# Recognition of an abasic site processing protein by a helical minibinder

The surface that the binder covers on this abasic site processing protein, from the Terrabacteria group, combines an exposed helical tyrosine flanked by lysines, loops with accessible backbone groups, and strands bearing aliphatic and aromatic side chains. The binder, 78 residues long, lays three helices and a connecting loop across it.

Target sequence: MCGRFTITVTIDELLSRYLLESVPFRYIPRYNAAPGQMITSIIAHKGKNRIGQLKWGLVPSWAKDDKMGYKSINARAETLQEKPSFKKIIHNKRCVIPVDGFYEWKKTNGIKQPMRIQLKNNKLFSLAGLYDTWINADGEKLHSCTIITTEPNQLMSNIHDRMPVILNQEEEHQWLDHENYHFNTVMNLFKPYPSDKMKVYPVSNMVGNVNNDSPECIEEYTEPLLF

Starting binder sequence: DEDEEALEEEAYRLQKIVLDYLFDNDLYDGENEDPELLAEDDRLYDEYAKVARKFEYLRGDAGYAFMDRVLNGEDDDQ

Computed backbone of the complex, before any changes:
């Protein structure tokens, strides 16, 4: 599953990467973004990228309450067309989640070691997402998102049995262009990102606690070799 | 200020409990439909949600308001 990520870049890096004029909210770098939080998200609207925040954990528009959000932190690419929560919104409610890394826990001999995964040549990259809008009984709107996952590449298969769908800039443009939905084009975007363009390193177990959201979270953990 | 800090601390504590249950039981992507696990997850979520809604309500967010206008199909000409 993809349940934790980082976005530690500056506002200028966001503006440049996504061709934005401004960020219309208080942007704070995140070193340990977790489900249920408002996360930085991008949609395309009238040919322009729009940046905002969506609650991580998709609540479909037809839901009776917001409990479904935590059951939709991820959406499996293989079953999107079958799931009531996703099959309609894939046509026109696509987003990307800007990140500069994500965490996964590698299990070895009963020990869970958190690992941070990044791209080798691109600091900032896009995870494929879906969004929806739910309206509660009082008429209040909740805009929420899910992150799409796929089968692991060779690098990730040593860590976890899923990975997020990572989009390059051309794929990102195709993904965000909901006016021209073409099923085969969209489904071809769910390929695992190439292993040889990714890197991984261990981090402190402190990332396990969602309250820890500081630069120490992304520091490489090195076991003491004094013995 | 003090109320916001107390709500935030409690929300994070409860969130950890919910997230640990979700991940330990593979409930986070809709593939596991075990009714006993889902019922306990719902109970844990209810405890968390009581606090989280108060915390999120108090914070407000201009980014949320902007995204709300775009997602509703409103033009951004003023």
């Amino acid at each position: 599953m993809c349940g934790r990520f980082t976005i530690t870049v500056t506002i200028d890096e966001l503006l440049s990467r996504y061709l934005l004029e401004s960020v219309p909210f208080r942007y704070i770098p995140r070193y340990n973004a977790a489900p249920g939080q408002m996360i930085t998200s991008i949609i395309a609207h009238k040919g322009k990228n729009r940046i905002g925040q969506l609650k991580w954990g998709l609540v479909p528009s037809w839901a009776k309450d917001d409990k479904m959000g935590y059951k939709s932190i991820n959406a499996r690419a293989e079953t999107l067309q079958e799931k009531p929560s996703f099959k309609k919104i894939i046509h026109n409610k696509r987003c990307v989640i800007p990140v500069d890394g994500f965490y996964e826990w590698k299990k070895t001999n009963g020990i869970k070691q958190p690992m941070r995964i990044q791209l080798k040549n691109n600091k900032l990259f896009s995870l494929a997402g879906l969004y929806d809008t739910w309206i509660n009984a009082d008429g209040e709107k909740l805009h929420s998102c899910t992150i799409i996952t796929t089968e692991p590449n060779q690098l990730m298969s040593n860590i976890h049995d899923r990975m997020p769908v990572i989009l390059n800039q051309e794929e990102e443009h195709q993904w965000l262009d909901h006016e021209n939905y073409h099923f085969n084009t969209v489904m071809n975007l769910f390929k695992p990102y190439p292993s040889d363009k990714m890197k991984v390193y261990p981090v402190s177990n402190m990332v396990g606690n969602v309250n820890n959201d500081s630069p120490e979270c992304i520091e490489e953990y090195t076991e003491p070799l004094l013995f | 200020d003090e109320d916001e800090e107390a709500l935030e601390e409690e929300a994070y504590r409860l969130q950890k409990i919910v997230l640990d249950y979700l991940f330990d039981n593979d409930l986070y992507d809709g593939e596991n439909e075990d009714p006993e696990l889902l019922a306990e997850d719902d109970r844990l979520y209810d405890e968390y949600a009581k606090v989280a809604r108060k915390f999120e309500y108090l914070r407000g967010d201009a980014g949320y308001a902007f995204m709300d206008r775009v997602l509703n199909g409103e033009d951004d000409d003023q």

All structures and outcomes here are computed rather than measured, so each verdict on binding is a prediction drawn from a modeled interface. Each mutant is made from, and compared with, the best design so far, called the baseline.

## 1. p.Leu71Gln

The substitution p.Leu71Gln is predicted to be deleterious. Leu71, in binder helix 3, rests against target Tyr131 and His143, whereas the mutant cannot be placed reliably. A polar amide is probably a poor replacement for hydrocarbon against these rings.

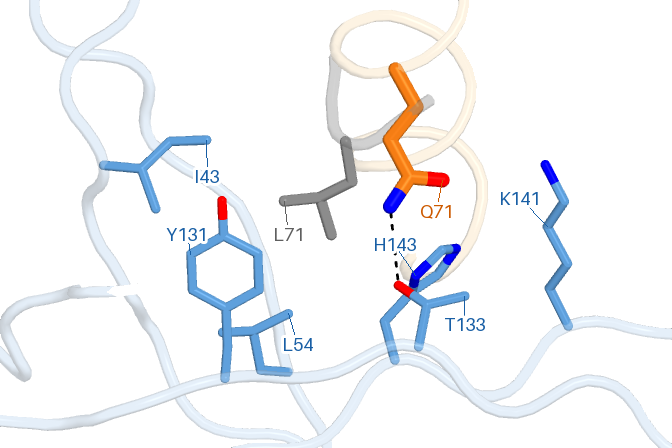
The site of p.Leu71Gln, with the old side chain gray, the new one orange, and target residues including Tyr131 and His143 blue. These views use one predicted model apiece and draw its polar contacts as dashes; the text goes by what most predictions agree on, which may be fewer bonds.

## 2. p.Val18Leu

With p.Val18Leu, predicted affinity holds about level, and the baseline stays. Either side chain reaches from helix 1 to target Tyr70, so the extra carbon seems to add little. Elsewhere, binder Asp76 loses its salt bridge to target Arg50.

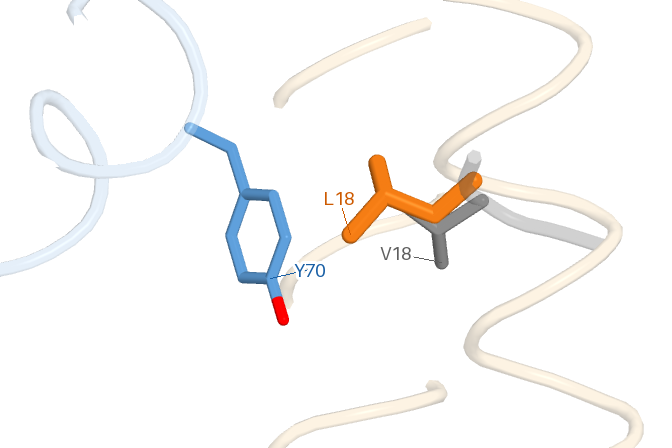
p.Val18Leu beside target Tyr70.

## 3. p.Asp29Leu

The p.Asp29Leu mutant ranks worse. In the binder's loop, Asp29 lies against target Asn74 and forms a salt bridge with target Arg76. The mutant has no dependable bound model, but loss of that charge pairing is a likely cause.

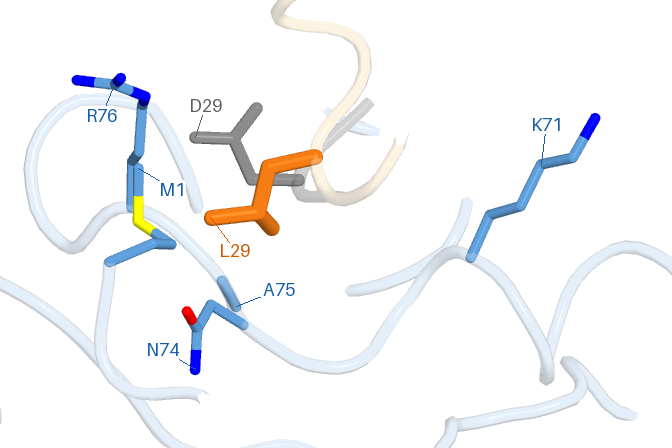
p.Asp29Leu near target Asn74 and Arg76.

## 4. p.Leu19Ile

The isomeric exchange p.Leu19Ile is predicted to be neutral and is not kept. In helix 1, leucine touches target Pro35 and Tyr70, while isoleucine retains only the proline. The bridge from binder Asp76 to target Arg50 also disappears, suggesting that neither lost contact is essential.

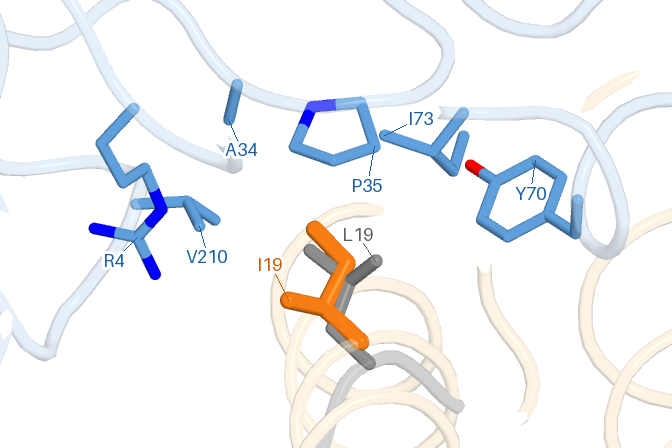
p.Leu19Ile with target Pro35, Tyr70 and Ile73.

## 5. p.Leu22Phe

Predicted affinity falls with p.Leu22Phe. Leu22 of binder helix 1 sits against target Tyr70, and a larger, rigid ring may not fit there. The mutant's placement is too uncertain to confirm this.

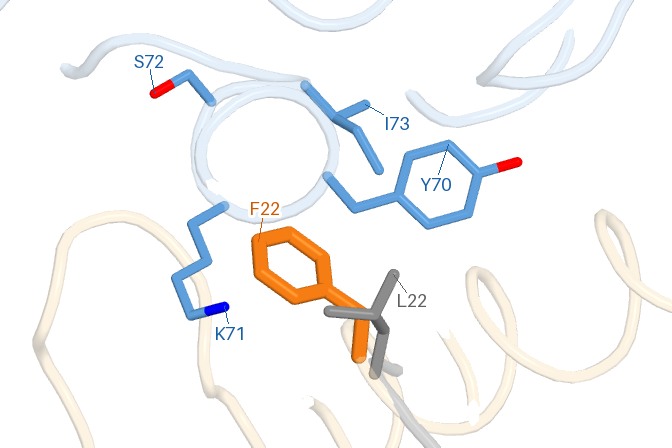
p.Leu22Phe laid onto the baseline pose, near target Tyr70 and Ile73.

## 6. p.Tyr12Phe

Removing a hydroxyl through p.Tyr12Phe is predicted to be harmless, leaving the baseline in place. The helix 1 ring still meets target Asn211, so the hydroxyl appears dispensable. Binder Tyr28 gains a hydrogen bond to the backbone of target Met1, while binder Asp76 parts from target Arg50.

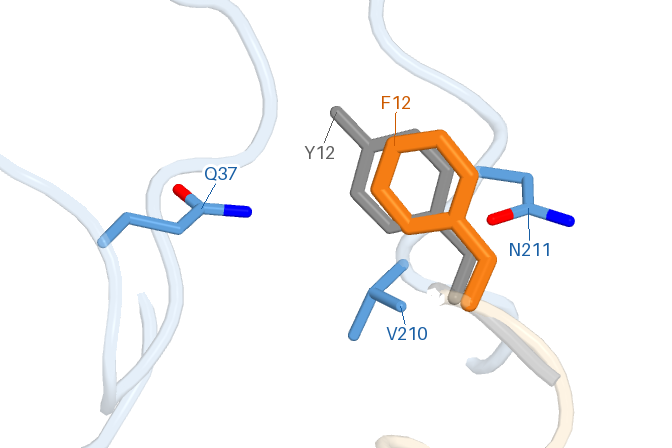
p.Tyr12Phe beside target Val210 and Asn211.

## 7. p.Asn72Arg

The p.Asn72Arg mutant ranks about the same and is set aside. Asn72 in binder helix 3 hydrogen-bonds to target Lys141, whereas arginine puts a positive charge near that lysine. These contacts would suggest a penalty and do not explain the result.

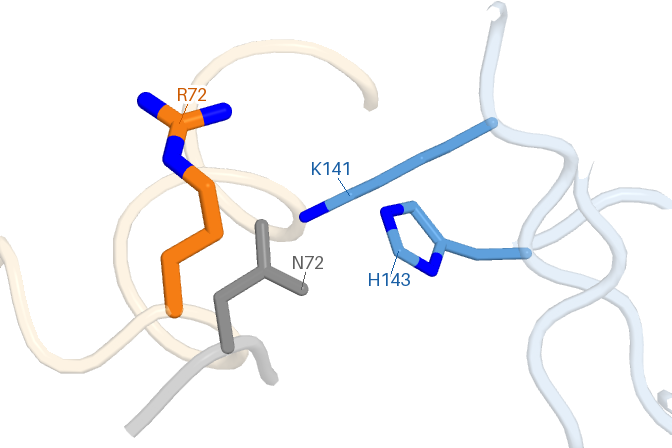
p.Asn72Arg near target Lys141 and His143.

## 8. p.Leu22Trp

The substitution p.Leu22Trp is predicted to be strongly deleterious. Leucine fits against target Tyr70, but no credible arrangement emerges with tryptophan. The penalty grows from phenylalanine to the bulkier indole, which suggests limited room at this helix 1 position.

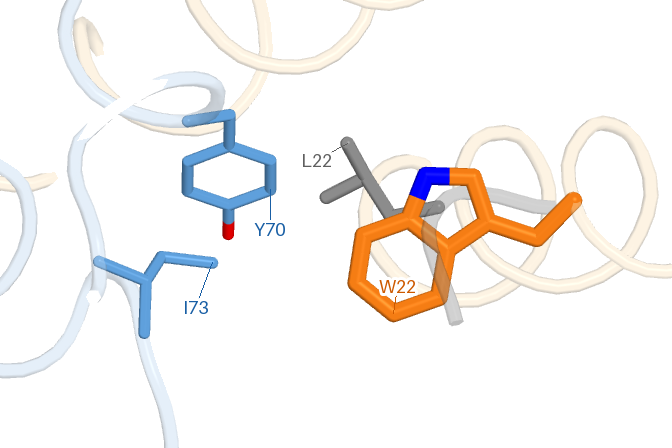
p.Leu22Trp superimposed on the baseline pose, with target Tyr70 and Ile73.

## 9. p.Lys16Asn

Predicted affinity rises with p.Lys16Asn, and this mutant becomes the baseline. Lys16 in binder helix 1 makes no persistent target contact. Asparagine settles against target Asn209 and Val210, hydrogen-bonding to the former and to the backbone of the latter. Its short amide, both donor and acceptor, probably matches this loop better than a long, flexible cation.

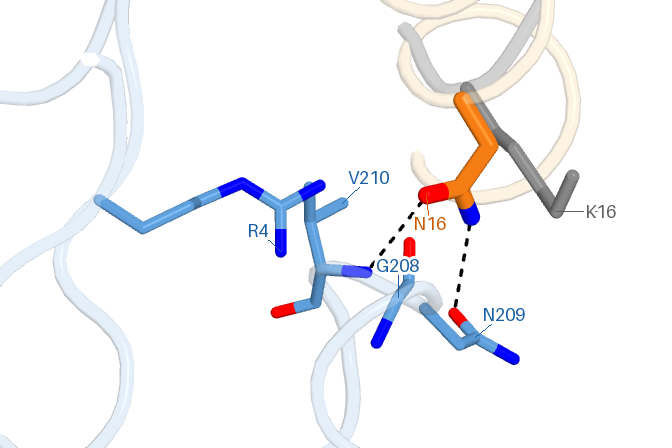
p.Lys16Asn near target Arg4, Asn209 and Val210.

## 10. p.Leu27Gly

Against the new baseline, p.Leu27Gly ranks far worse. Binder Leu27 only grazes target Tyr70 and Lys71, so direct contacts hardly explain the loss, and the mutant's pose is unresolved. Glycine may loosen the loop that presents binder Tyr28 and Asp29 to the target.

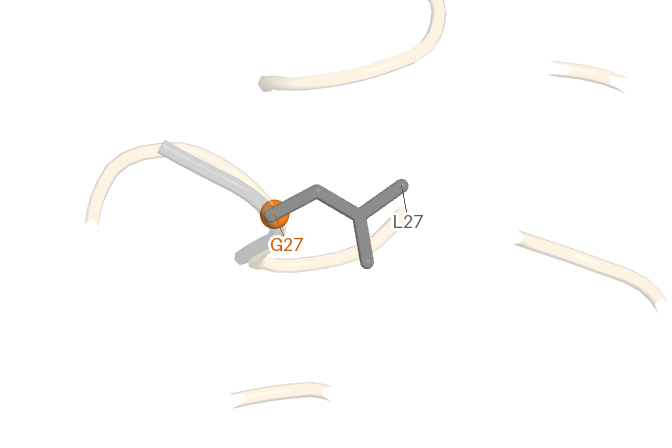
p.Leu27Gly, with no target residue close enough to be drawn.

## 11. p.Val70Ser

Predicted affinity falls sharply with p.Val70Ser. Val70 in binder helix 3 nestles among target Ile43, His45 and Arg50, while the mutant finds no well-defined position. Serine is probably too small and polar to cover this patch of strand surface.

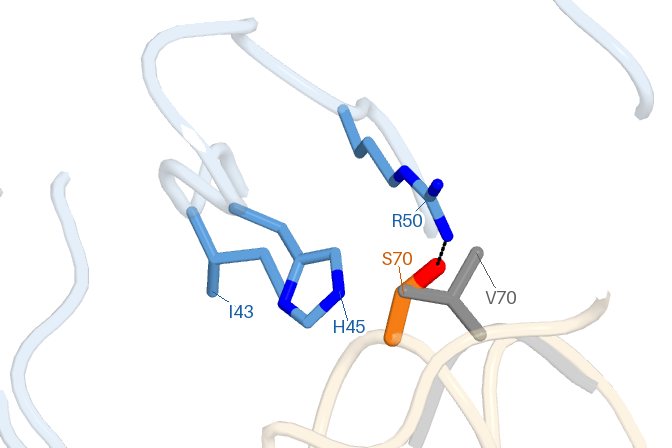
p.Val70Ser among target Ile43, His45 and Arg50.

## 12. p.Arg59Tyr

The substitution p.Arg59Tyr is predicted to be very harmful. Arg59 in binder helix 2 merely brushes target Asn136 and Glu140, and the mutant complex is uncertain. Lost attraction to the glutamate or disturbed binder packing could contribute, but such light contacts leave the large effect unexplained.

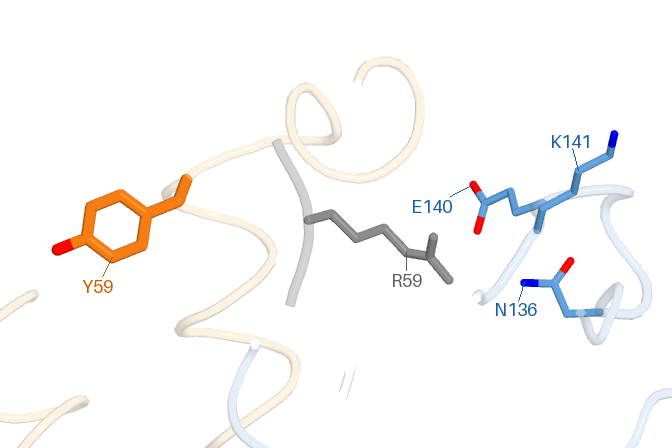
p.Arg59Tyr laid onto the baseline pose, near target Asn136, Glu140 and Lys141.

## 13. p.Gly63Val

The p.Gly63Val mutant ranks worse. Gly63 in binder helix 3 makes a backbone-to-backbone hydrogen bond with target Gln53, which valine scarcely reaches. Binder Ala62 also leaves target Phe25, and binder Tyr64 loses its hydrogen bonds to the backbone of target Lys141 and His143. A new salt bridge from binder Asp68 to target Lys141 does not compensate. The branched side chain probably prevents the close approach that glycine permits.

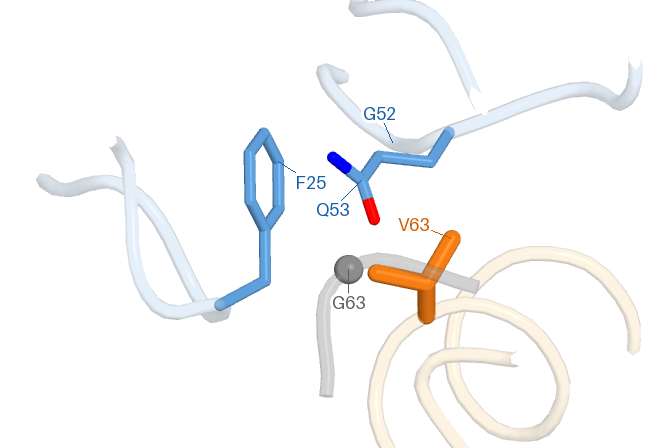
p.Gly63Val beside target Phe25, Gly52 and Gln53.

## 14. p.Phe66Tyr

Adding a hydroxyl through p.Phe66Tyr is predicted to be beneficial, and the substitution joins the baseline. The helix 3 ring keeps its contact with target Pro24 and extends to target Ile51. Binder Tyr12 and Tyr64 gain packing against target Val210 and Gln53, respectively, while binder Asp77 loses a salt bridge to target Arg50. The broader packing plausibly accounts for the gain.

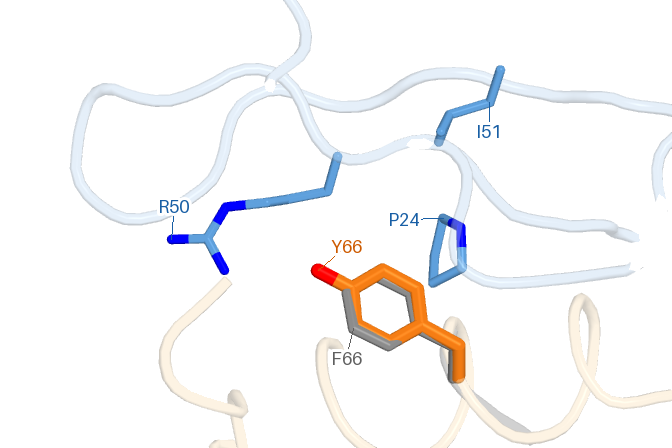
p.Phe66Tyr with target Pro24, Arg50 and Ile51.

## 15. p.Tyr57Ile

Predicted affinity is essentially unchanged by p.Tyr57Ile, which is not carried forward. Neither residue at this helix 2 position steadily engages the target, a likely reason for the tolerance. Binder Asp77 regains its bridge to target Arg50 without evident benefit.

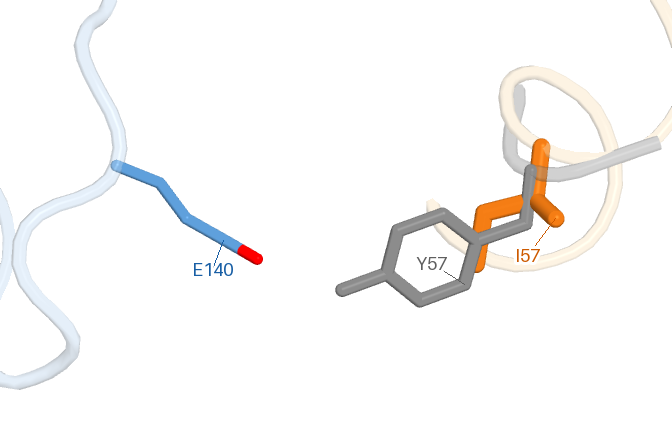
p.Tyr57Ile and target Glu140.

## 16. p.Tyr66Val

The p.Tyr66Val mutant ranks about level with the baseline, so tyrosine stays. Valine keeps target Pro24 and trades target Ile51 for Phe25. Binder Asn16 gains a hydrogen bond to target Asn211, while binder Gly30, Ala62 and Tyr64 lose contacts with target Lys83, Phe25 and Gln53, respectively. Neither ring nor hydroxyl seems required. What tyrosine and valine share, and phenylalanine lacks here, is packing beyond the proline.

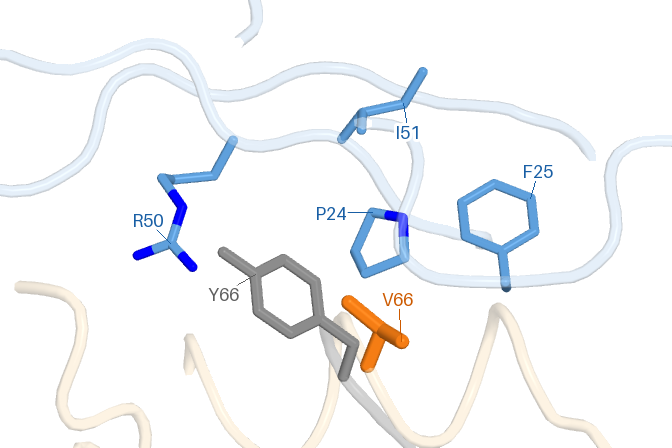
p.Tyr66Val among target Pro24, Phe25 and Ile51.

## 17. p.Asp41Ala

The substitution p.Asp41Ala is predicted to be helpful and enters the baseline. Asp41 in binder helix 2, paired with target Lys71 in the starting design, by now has only marginal contact with it. Alanine instead lies against target Tyr70. That tyrosine gains hydrogen bonds with binder Asp42 and loses contact with binder Gln15, Val18 and Leu19, while binder Phe23 reaches target Lys112. A small nonpolar residue may let the tyrosine settle against helix 2.

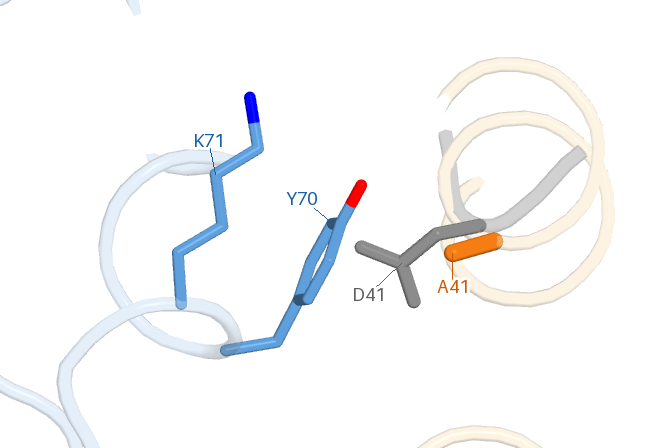
p.Asp41Ala beside target Tyr70 and Lys71.

## 18. p.Ala41Val

The enlargement p.Ala41Val is predicted to be neutral, and alanine is retained. Valine also contacts target Tyr70, although binder Phe23 and Met67 lose their packing against target Lys112 and Ser41, respectively. Either compact nonpolar side chain appears to suit the aromatic ring.

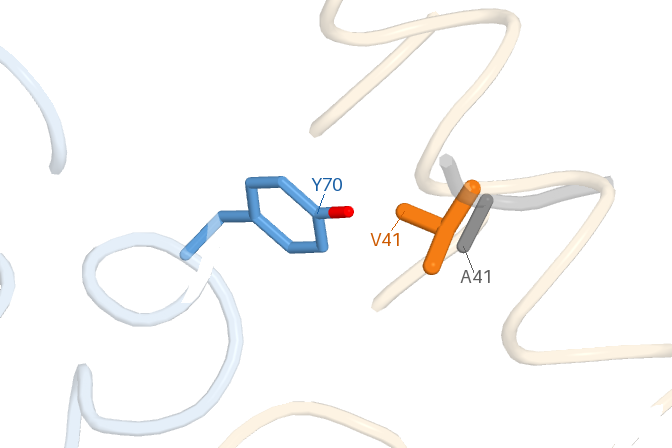
p.Ala41Val beside target Tyr70.

## The resulting design

The best design carries p.Lys16Asn + p.Asp41Ala + p.Phe66Tyr. It ranks far better than the start, and its interface is predicted with confidence.

Final binder sequence: DEDEEALEEEAYRLQNIVLDYLFDNDLYDGENEDPELLAEADRLYDEYAKVARKFEYLRGDAGYAYMDRVLNGEDDDQ

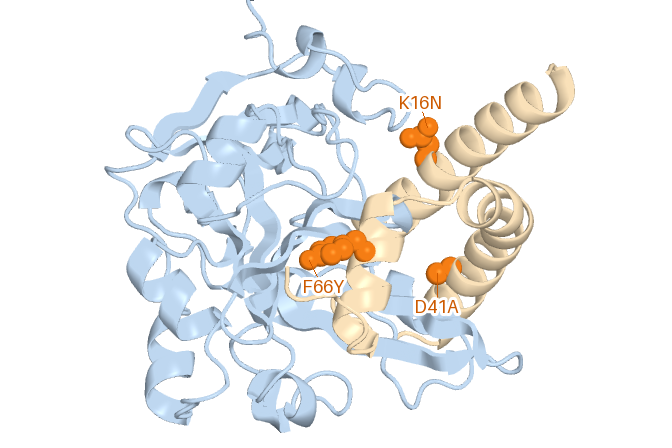
The whole final complex, with the target pale blue, the binder pale orange, and side chains that differ from the start as orange spheres.

## What this target wants from a binder

Around target Tyr70, the predictions favor aliphatic side chains of limited size: leucine at binder position 22, and alanine or valine at 41. Opposite target Asn209 and Val210, they favor a short hydrogen-bonding amide, asparagine, at position 16. In the binder's loop, they favor an acidic residue at 29 facing target Arg76.

Along binder helix 3, the preferred pattern is glycine at 63 for close backbone approach, tyrosine or valine at 66 for packing around target Pro24, and hydrophobic Val70 and Leu71 against the target's strands. Binder Leu27 and Arg59 are worth keeping despite their slight contacts, whereas positions 12, 18, 19, 57 and 72 tolerate the replacements tried.

The predictions argue against aromatic bulk at binder position 22, glycine at 27, loss of the charge at 29, tyrosine at 59, a branched side chain at 63, and polar replacements at 70 or 71.